The target, a DUF5339 domain-containing protein from Gammaproteobacteria: MKPLLLSLLLLPAVAFANPTKMADDYCDTFKDISIKAYDTKEPAEKIAKDAVASLNAKKFDFAKLEATEAQFTEGTIEVVNSLRDAKAEIGSRAEFQEGLTQIVAACKIQLTSALEEQKK

The starting design, an 86-residue minibinder: SLKERLLKMIDEVEEALKELAEISPFKFPIKIALDFVENAREEVKKMDEEKDKAVLKMLIFVMTAILKFVRKLIKEYEEEEKKKNQ

Here is the predicted structure of the unmutated complex.
Amino acid sequence: MKPLLLSLLLLPAVAFANPTKMADDYCDTFKDISIKAYDTKEPAEKIAKDAVASLNAKKFDFAKLEATEAQFTEGTIEVVNSLRDAKAEIGSRAEFQEGLTQIVAACKIQLTSALEEQKK
Amino acid sequence: SLKERLLKMIDEVEEALKELAEISPFKFPIKIALDFVENAREEVKKMDEEKDKAVLKMLIFVMTAILKFVRKLIKEYEEEEKKKNQ
């Protein structure tokens, strides 16, 4: 009863999963960096080091973004510092979470599209 | 207003990214950033100052971080170029 077409549709989806996974890993790491910056007093350098370690554990390939671990580290430190400087203006934890959720969603869509375009 | 402030900052980020693109060999991440900035501008134009206040504030933080990082990179490339020219 089940049509063979369902099996064929799954094969192409698996073949294109890497750009989506890569975007998810990167954008979820940005989410975690931002939450740590807002919620804790951890040094920006430690937050960046832990973020790099997390991405390396997921076998994230910085070269696909034409970037280096050092550039990601420097950028993360700047994200943490800028978020903390803006914390009072960002407002409550609920306002922070609302805005972060929307930015992370946009991050995933835009980065997935860019990585798909890069592949061919 | 937050919206006007953000749109001005988006213009500054775009200008800085274009300057970086002229001197950096890393074209793809700059293209991603330019596309992100242009998409953000179009979405911000549609936003309501009161209804979307949380997102506008977060976008100001994001654009500030990008601007500072891009300006740091430009300065680093300019210092490297000065060393080559002595």
């Amino acid at each position: 009863m089940k049509p063979l077409l369902l099996s064929l549709l799954l094969l192409p989806a698996v073949a294109f999963a890497n750009p989506t996974k890569m975007a998810d890993d990167y954008c979820d790491t940005f989410k975690d960096i931002s939450i740590k910056a807002y919620d804790t007093k951890e040094p920006a350098e430690k937050i960046a080091k832990d973020a790099v370690a997390s991405l390396n554990a997921k076998k994230f390939d910085f070269a696909k973004l034409e970037a280096t671990e050092a550039q990601f580290t420097e950028g993360t430190i700047e994200v943490v510092n800028s978020l903390r400087d803006a914390k009072a203006e960002i407002g409550s934890r609920a306002e922070f979470q609302e805005g972060l959720t929307q930015i992370v969603a946009a991050c995933k869509i835009q980065l997935t599209s860019a990585l798909e375009e890069q592949k061919k | 207003s937050l919206k006007e402030r953000l749109l001005k900052m988006i213009d500054e980020v775009e200008e800085a990214l274009k300057e970086l693109a002229e001197i950096s060999p890393f074209k793809f991440p700059i293209k991603i950033a330019l596309d992100f900035v242009e998409n953000a501008r179009e979405e911000v134009k549609k936003m309501d100052e009161e209804k979307d206040k949380a997102v506008l504030k977060m976008l100001i933080f994001v654009m500030t971080a990008i601007l500072k990082f891009v300006r740091k990179l430009i300065k680093e490339y300019e210092e490297e170029e000065k060393k080559k020219n002595q």

The site was mostly helical, with a hydrophobic patch around target Ile90, Phe96 and Ile103 and acidic residues including Glu66, Asp85 and Glu89. The binder met it mainly through helices 2 and 3. All structures and binding changes were computed rather than measured. Each design was made from, and compared with, the best one so far, called the template.

## Design 1: F36L and K68L

Binder Phe36 packed against target Gln110, while Lys68 lay against target Glu78 and formed a salt bridge with Asp85. Carrying F36L and K68L, the binder was predicted to interact far more weakly than the template. No reliable bound arrangement emerged. Leucine cannot form that salt bridge, but either mutation could have been responsible.

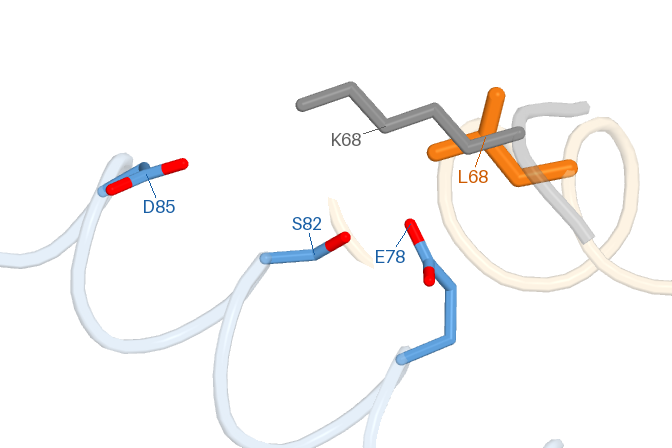
K68L near target Glu78, Ser82 and Asp85, with the old side chain gray, the new one orange and target residues blue. These views use one predicted model apiece and draw its polar contacts as dashes; the text follows the consensus of the predictions, so the two can differ.

## Design 2: F36H and L59I

Binder Phe36 rested on target Gln110, and Leu59 on target Ile103. With F36H and L59I, predicted binding fell sharply. Both new residues kept these partners, but the binder shifted and its Val62 lost Ile103, suggesting a poorer overall fit.

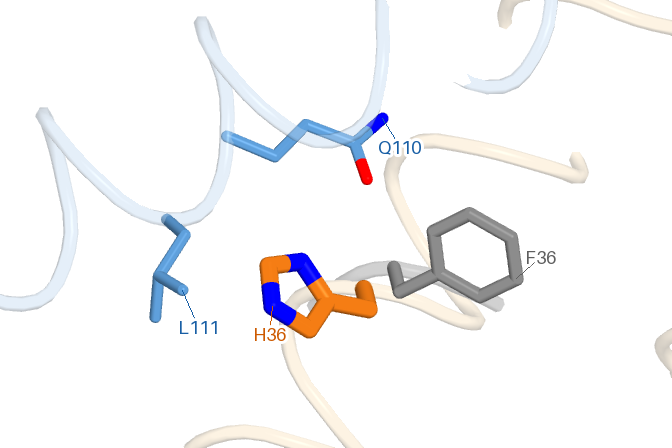
F36H beside target Gln110 and Leu111.

## Design 3: A54V

Binder Ala54, in helix 3, sat against target Glu95 and Glu98. The A54V variant was expected to associate much less readily than the template. Valine touched only Glu95, while binder Leu59 lost target Ile103 and Phe61 lost Ile90. The branched side chain probably pushed the helix away.

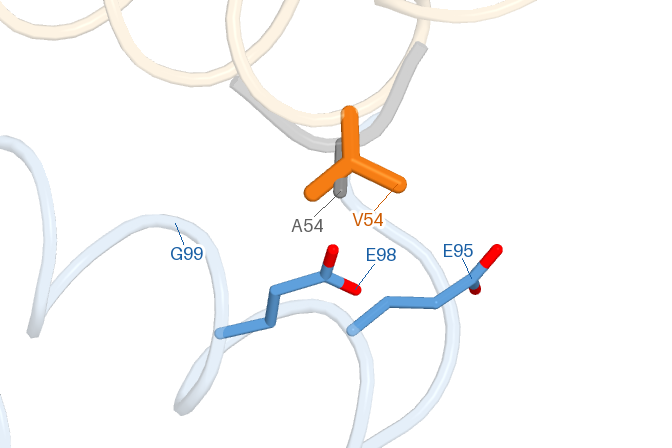
A54V beside target Glu95, Glu98 and Gly99.

## Design 4: E76N

Binder Glu76 lay near the like charge of target Glu74. Introducing E76N had essentially no effect on modelled binding. Asparagine only grazed Glu74, and binder Asn39 gained contact with target Gln110. The repulsion had apparently cost little, and the template was retained.

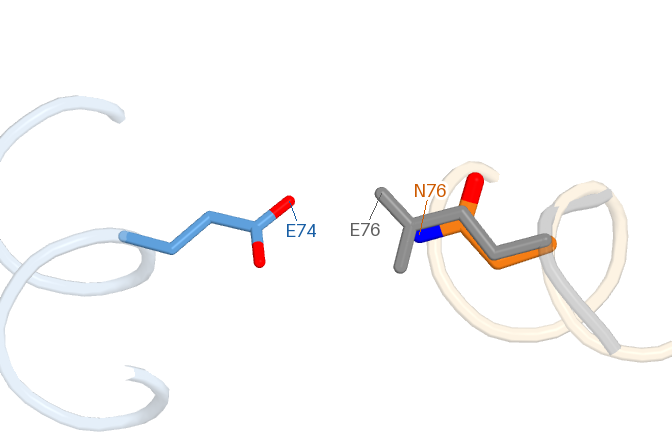
E76N near target Glu74.

## Design 5: F26Y and F61L

Binder Phe26, in a loop, brushed target Glu66 and Gln71; Phe61 packed against target Val79, Ser82, Leu83 and Ile90. Carrying F26Y and F61L, the binder formed a far weaker predicted interaction. Tyr26 settled against Gln71. Leu61 gained target Ala86 but lost Val79 and Ser82, and binder Val62 lost target Ile103. Leucine may have filled the space poorly, though its effect was not isolated.

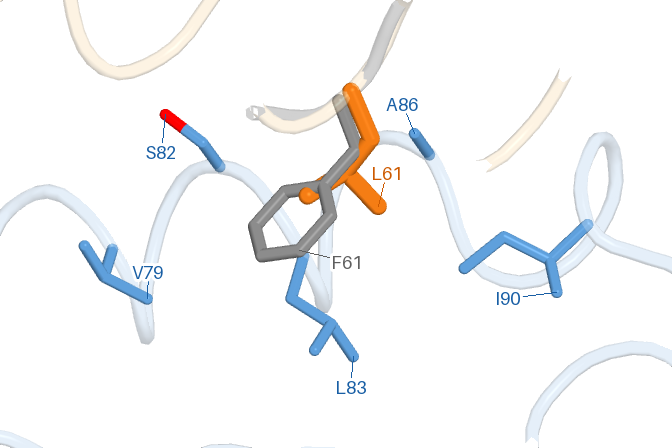
F61L among target Val79, Ser82, Leu83, Ala86 and Ile90.

## Design 6: F61M and K68R

Binder Phe61 covered target Val79, Ser82, Leu83 and Ile90, while Lys68 touched target Glu78 and paired with Asp85. With F61M and K68R, predicted binding rose, and this design became the template. Met61 exchanged Val79 for target Ala86. Arg68 kept the salt bridge and added a hydrogen bond to Ser82. Methionine's flexibility and arginine's additional hydrogen-bond donors could each have helped.

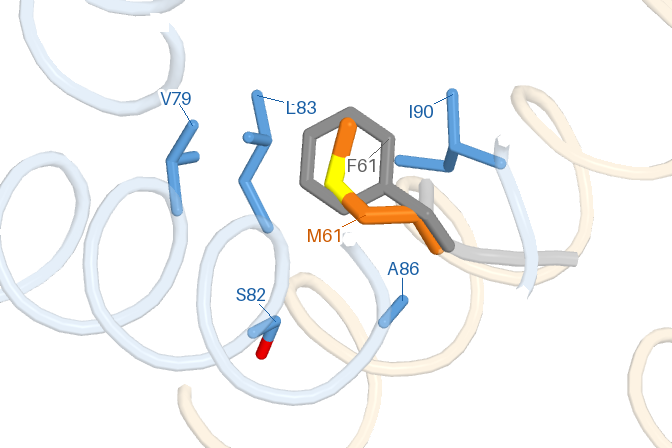
F61M among target Val79, Ser82, Leu83, Ala86 and Ile90.

## Design 7: E76R

Binder Glu76 still faced target Glu74. The E76R variant was expected to associate about as readily as the template, which was kept. Arg76 formed a salt bridge with Glu74, while target Ser82 traded its hydrogen bond with binder Arg68 for a backbone one involving Met61. Since neither removing nor reversing the charge mattered, position 76 seemed peripheral.

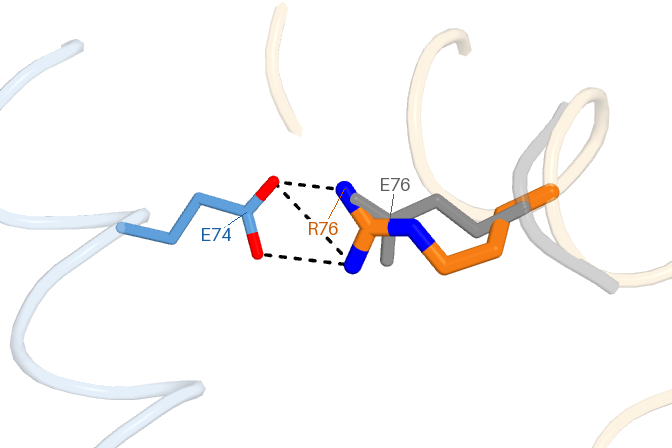
E76R near target Glu74.

## Design 8: F36Y and K57T

Binder Phe36 now only grazed target Gln110. Lys57 packed against target Glu89 and Ile90 and hydrogen-bonded to the Glu89 backbone. Together, F36Y and K57T greatly impaired modelled binding. Tyr36 packed against Gln110, but Thr57 lacked the hydrogen bond, probably being too short. Binder Met61 also lost target Ala86 and Ile90, so the disturbance spread beyond the mutated positions.

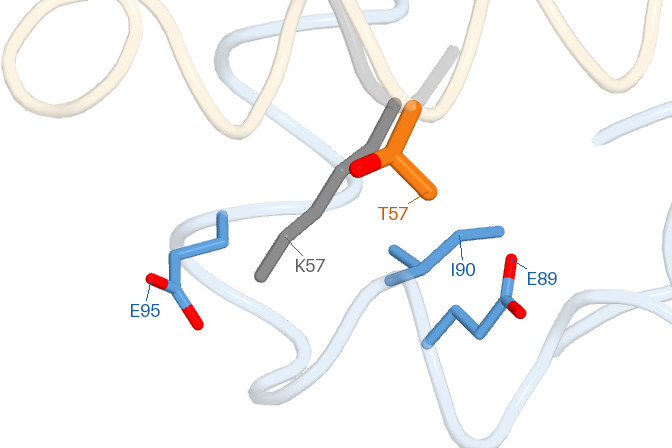
K57T beside target Glu89, Ile90 and Glu95.

## Design 9: L7F and F26M

Binder Leu7, in helix 1, had no persistent target contact, and Phe26 brushed target Glu66 and Gln71. Carrying L7F and F26M, the binder formed a stronger predicted interaction and became the template. Phe7 remained off the interface and Met26 only grazed Gln71, so the contacts did not explain the gain.

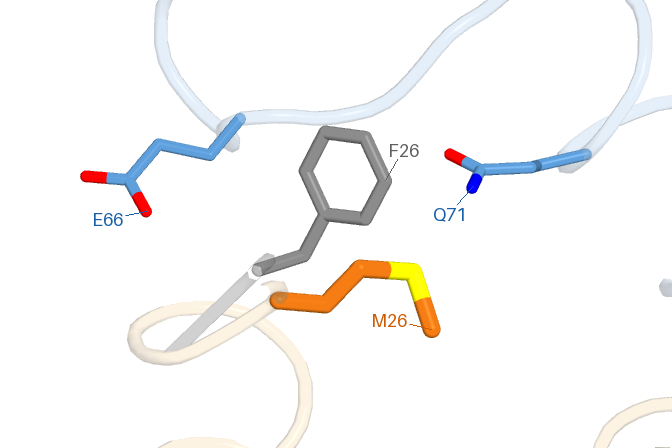
F26M near target Glu66 and Gln71.

## Design 10: K31L and F69A

Binder Lys31 formed a salt bridge with target Glu117, and Phe69 covered target Gln71, Glu74, Gly75 and Glu78. With K31L and F69A, predicted binding went down. Leu31 made no lasting contact, and Ala69 reached only Glu78. Small gains elsewhere apparently did not offset the loss of the charge pair, the broad ring, or both.

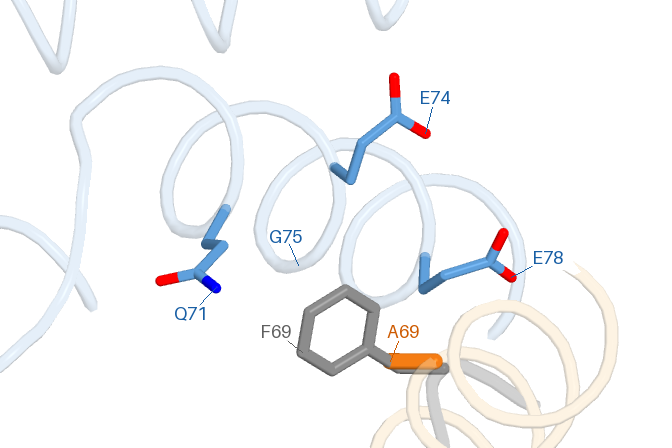
F69A beside target Gln71, Glu74, Gly75 and Glu78.

## Design 11: A54P

Binder Ala54 lay against target Glu95 and Glu98. The A54P variant was expected to associate about as readily as the template, and was not carried forward. Unlike valine, proline kept both contacts. Its compact ring probably fitted, and proline is often tolerated near the start of a helix.

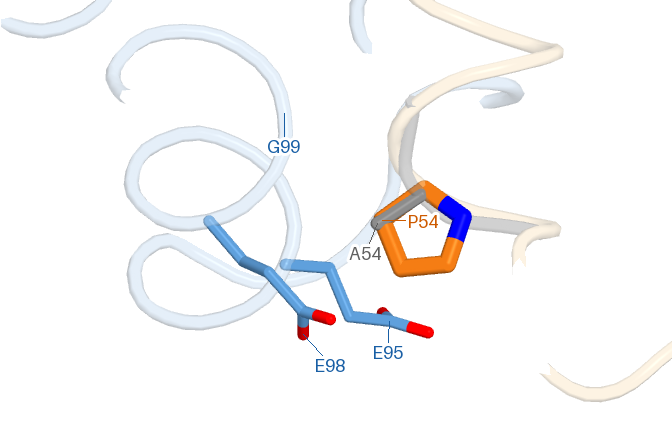
A54P beside target Glu95, Glu98 and Gly99.

## Design 12: M61Y and F69Y

Binder Met61 packed against target Ser82, Leu83 and Ala86, and Phe69 against target Gln71, Glu74, Gly75 and Glu78. Introducing M61Y and F69Y severely impaired modelled binding. Tyr61 exchanged Ala86 for target Val79 and hydrogen-bonded to target Ser34, while Tyr69 bonded to the Gln71 backbone. Burying either hydroxyl may have cost more than its new bond repaid.

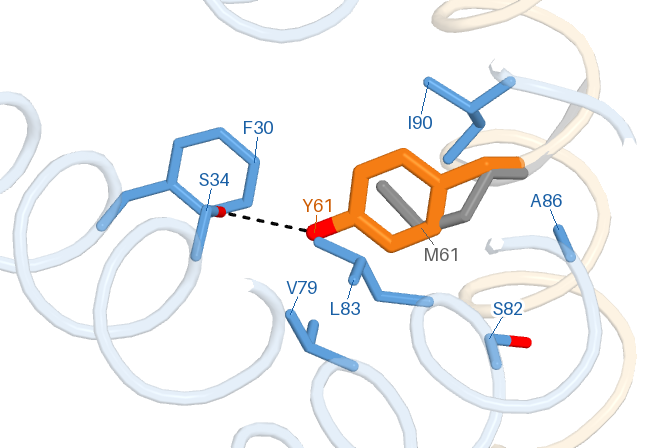
M61Y among target Phe30, Ser34, Val79, Ser82, Leu83, Ala86 and Ile90.

## Design 13: V55K and R68F

Binder Val55 touched target Gln102, while Arg68 lay along target Glu78 and bonded to Ser82 and Asp85. Carrying V55K and R68F, the binder formed a far weaker predicted interaction. It could not be placed reliably on the target. Phenylalanine could supply neither of arginine's polar bonds, although Lys55 may also have interfered.

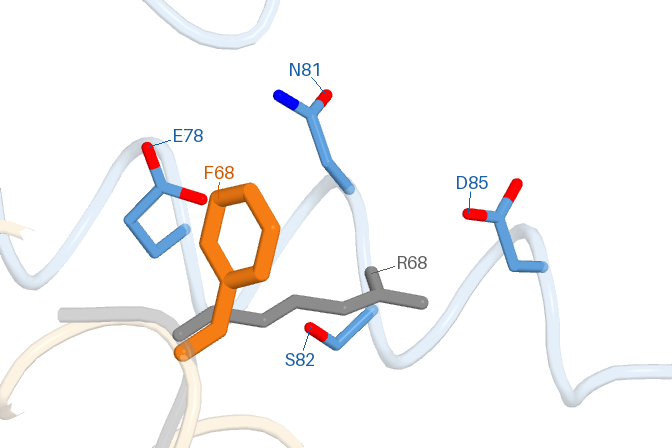
R68F near target Glu78, Asn81, Ser82 and Asp85.

## Design 14: K27R and M61L

Binder Lys27 skimmed target Glu66, and Met61 contacted target Ser82, Leu83 and Ala86. With K27R and M61L, predicted binding dropped steeply. Arg27 also only skimmed Glu66. Leu61 touched target Leu83 and Ile90, and binder Met58 lost Ile90. As in design 5, leucine missed Ser82, suggesting an unsuitable shape, though again it was not tested alone.

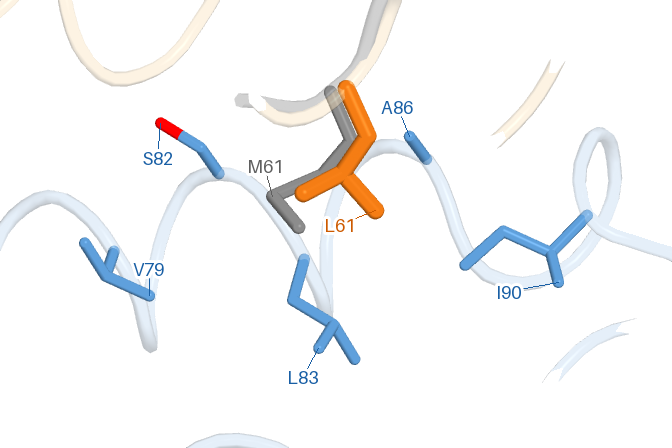
M61L among target Val79, Ser82, Leu83, Ala86 and Ile90.

## Design 15: P29S

Binder Pro29, in helix 2, rested on target loop residue Glu66. The P29S variant was expected to associate more readily and became the template. Ser29 hydrogen-bonded to the backbone of target Leu65, and both it and binder Lys27 gained backbone hydrogen bonds with Glu66. Serine offers a hydroxyl and a backbone NH, both absent from proline. The new bonds probably outweighed the loss of binder Phe28's contact with Leu65 and Lys31's salt bridge with target Glu117.

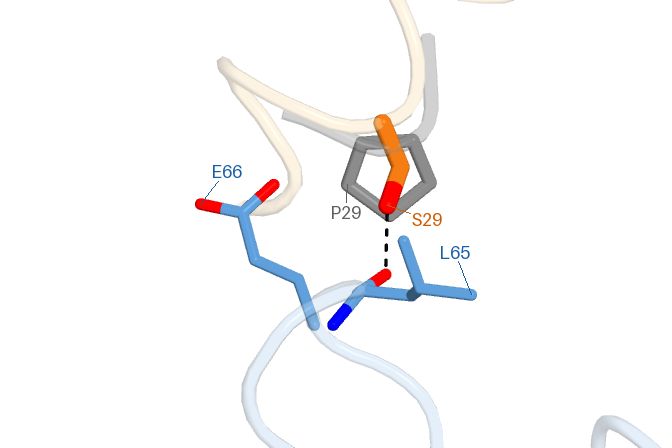
P29S beside target Leu65 and Glu66.

## Design 16: M9Y and M58I

Binder Met9 had no consistent target contact, whereas Met58 nestled among target Ile90, Phe96, Gly99, Leu100 and Ile103. Together, M9Y and M58I impaired modelled binding. Tyr9 stayed off the interface, Ile58 missed Leu100, and binder Val62 lost Ile103. Isoleucine probably lacked methionine's reach, though an indirect effect of Tyr9 remained possible.

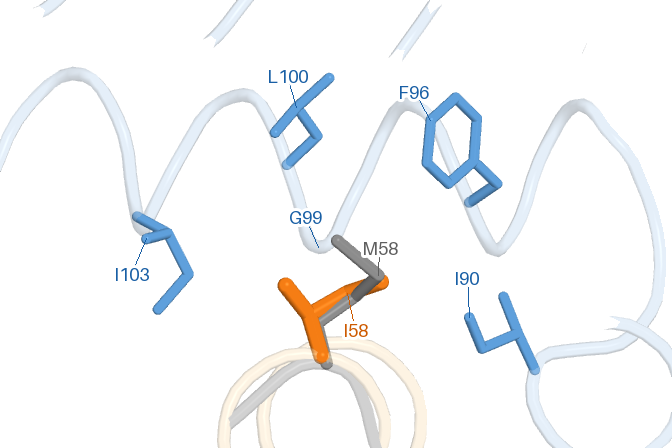
M58I among target Ile90, Phe96, Gly99, Leu100 and Ile103.

## Design 17: R68L

Binder Arg68 packed against target Glu78 and Ser82, hydrogen-bonding to Ser82 and pairing with Asp85. Carrying R68L, the binder formed a weaker predicted interaction than the template. Leucine kept only Glu78, and binder Asn39 lost a hydrogen bond to target Gln110. This single mutation supported the inference that position 68 benefited from a long, positively charged side chain.

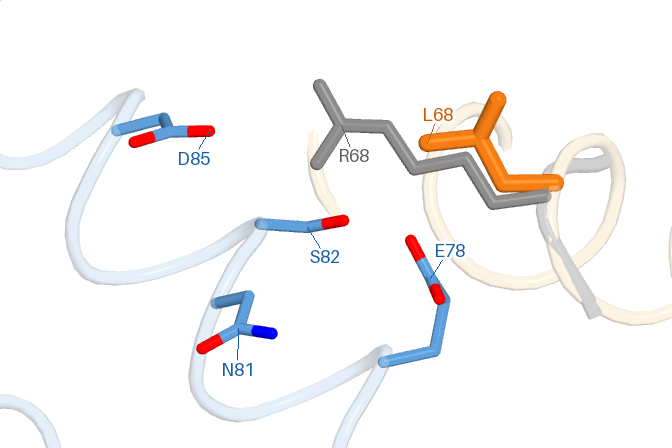
R68L near target Glu78, Asn81, Ser82 and Asp85.

## The final design and the target's preferences

Design 15 was the best overall, combining L7F, F26M, P29S, F61M and K68R: SLKERLFKMIDEVEEALKELAEISPMKFSIKIALDFVENAREEVKKMDEEKDKAVLKMLIMVMTAILRFVRKLIKEYEEEEKKKNQ

Its interface was modelled with confidence, and its predicted binding far exceeded that of the starting design.

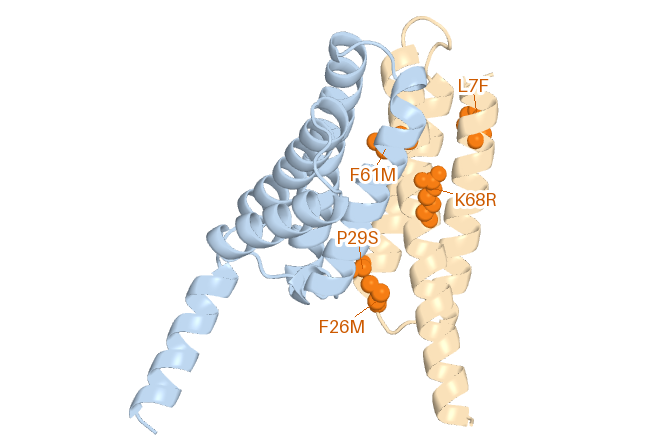
The final complex, with the target pale blue, the binder pale orange and side chains that differ from the start as orange spheres.

The predictions favored an interface centered on binder helix 3. Long, flexible hydrophobic residues suited its core, with Met58 reaching target Phe96 and Leu100, and Met61 covering target Ser82, Leu83 and Ala86. Around these, the best design kept Lys57 at the target Glu89 backbone, Arg68 at target Ser82 and Asp85, and Phe69 over target Gly75. In helix 2, serine at position 29 was favored for hydrogen bonding to the target loop at Leu65 and Glu66. Position 54 accepted compact alanine or proline, and charge at 76 mattered little.

The clearest changes to avoid were valine at binder position 54 and a hydrophobic residue at 68. Paired mutations also argued, less directly, against isoleucine at 58, leucine or tyrosine at 61, and replacing Phe36, Lys57 or Phe69.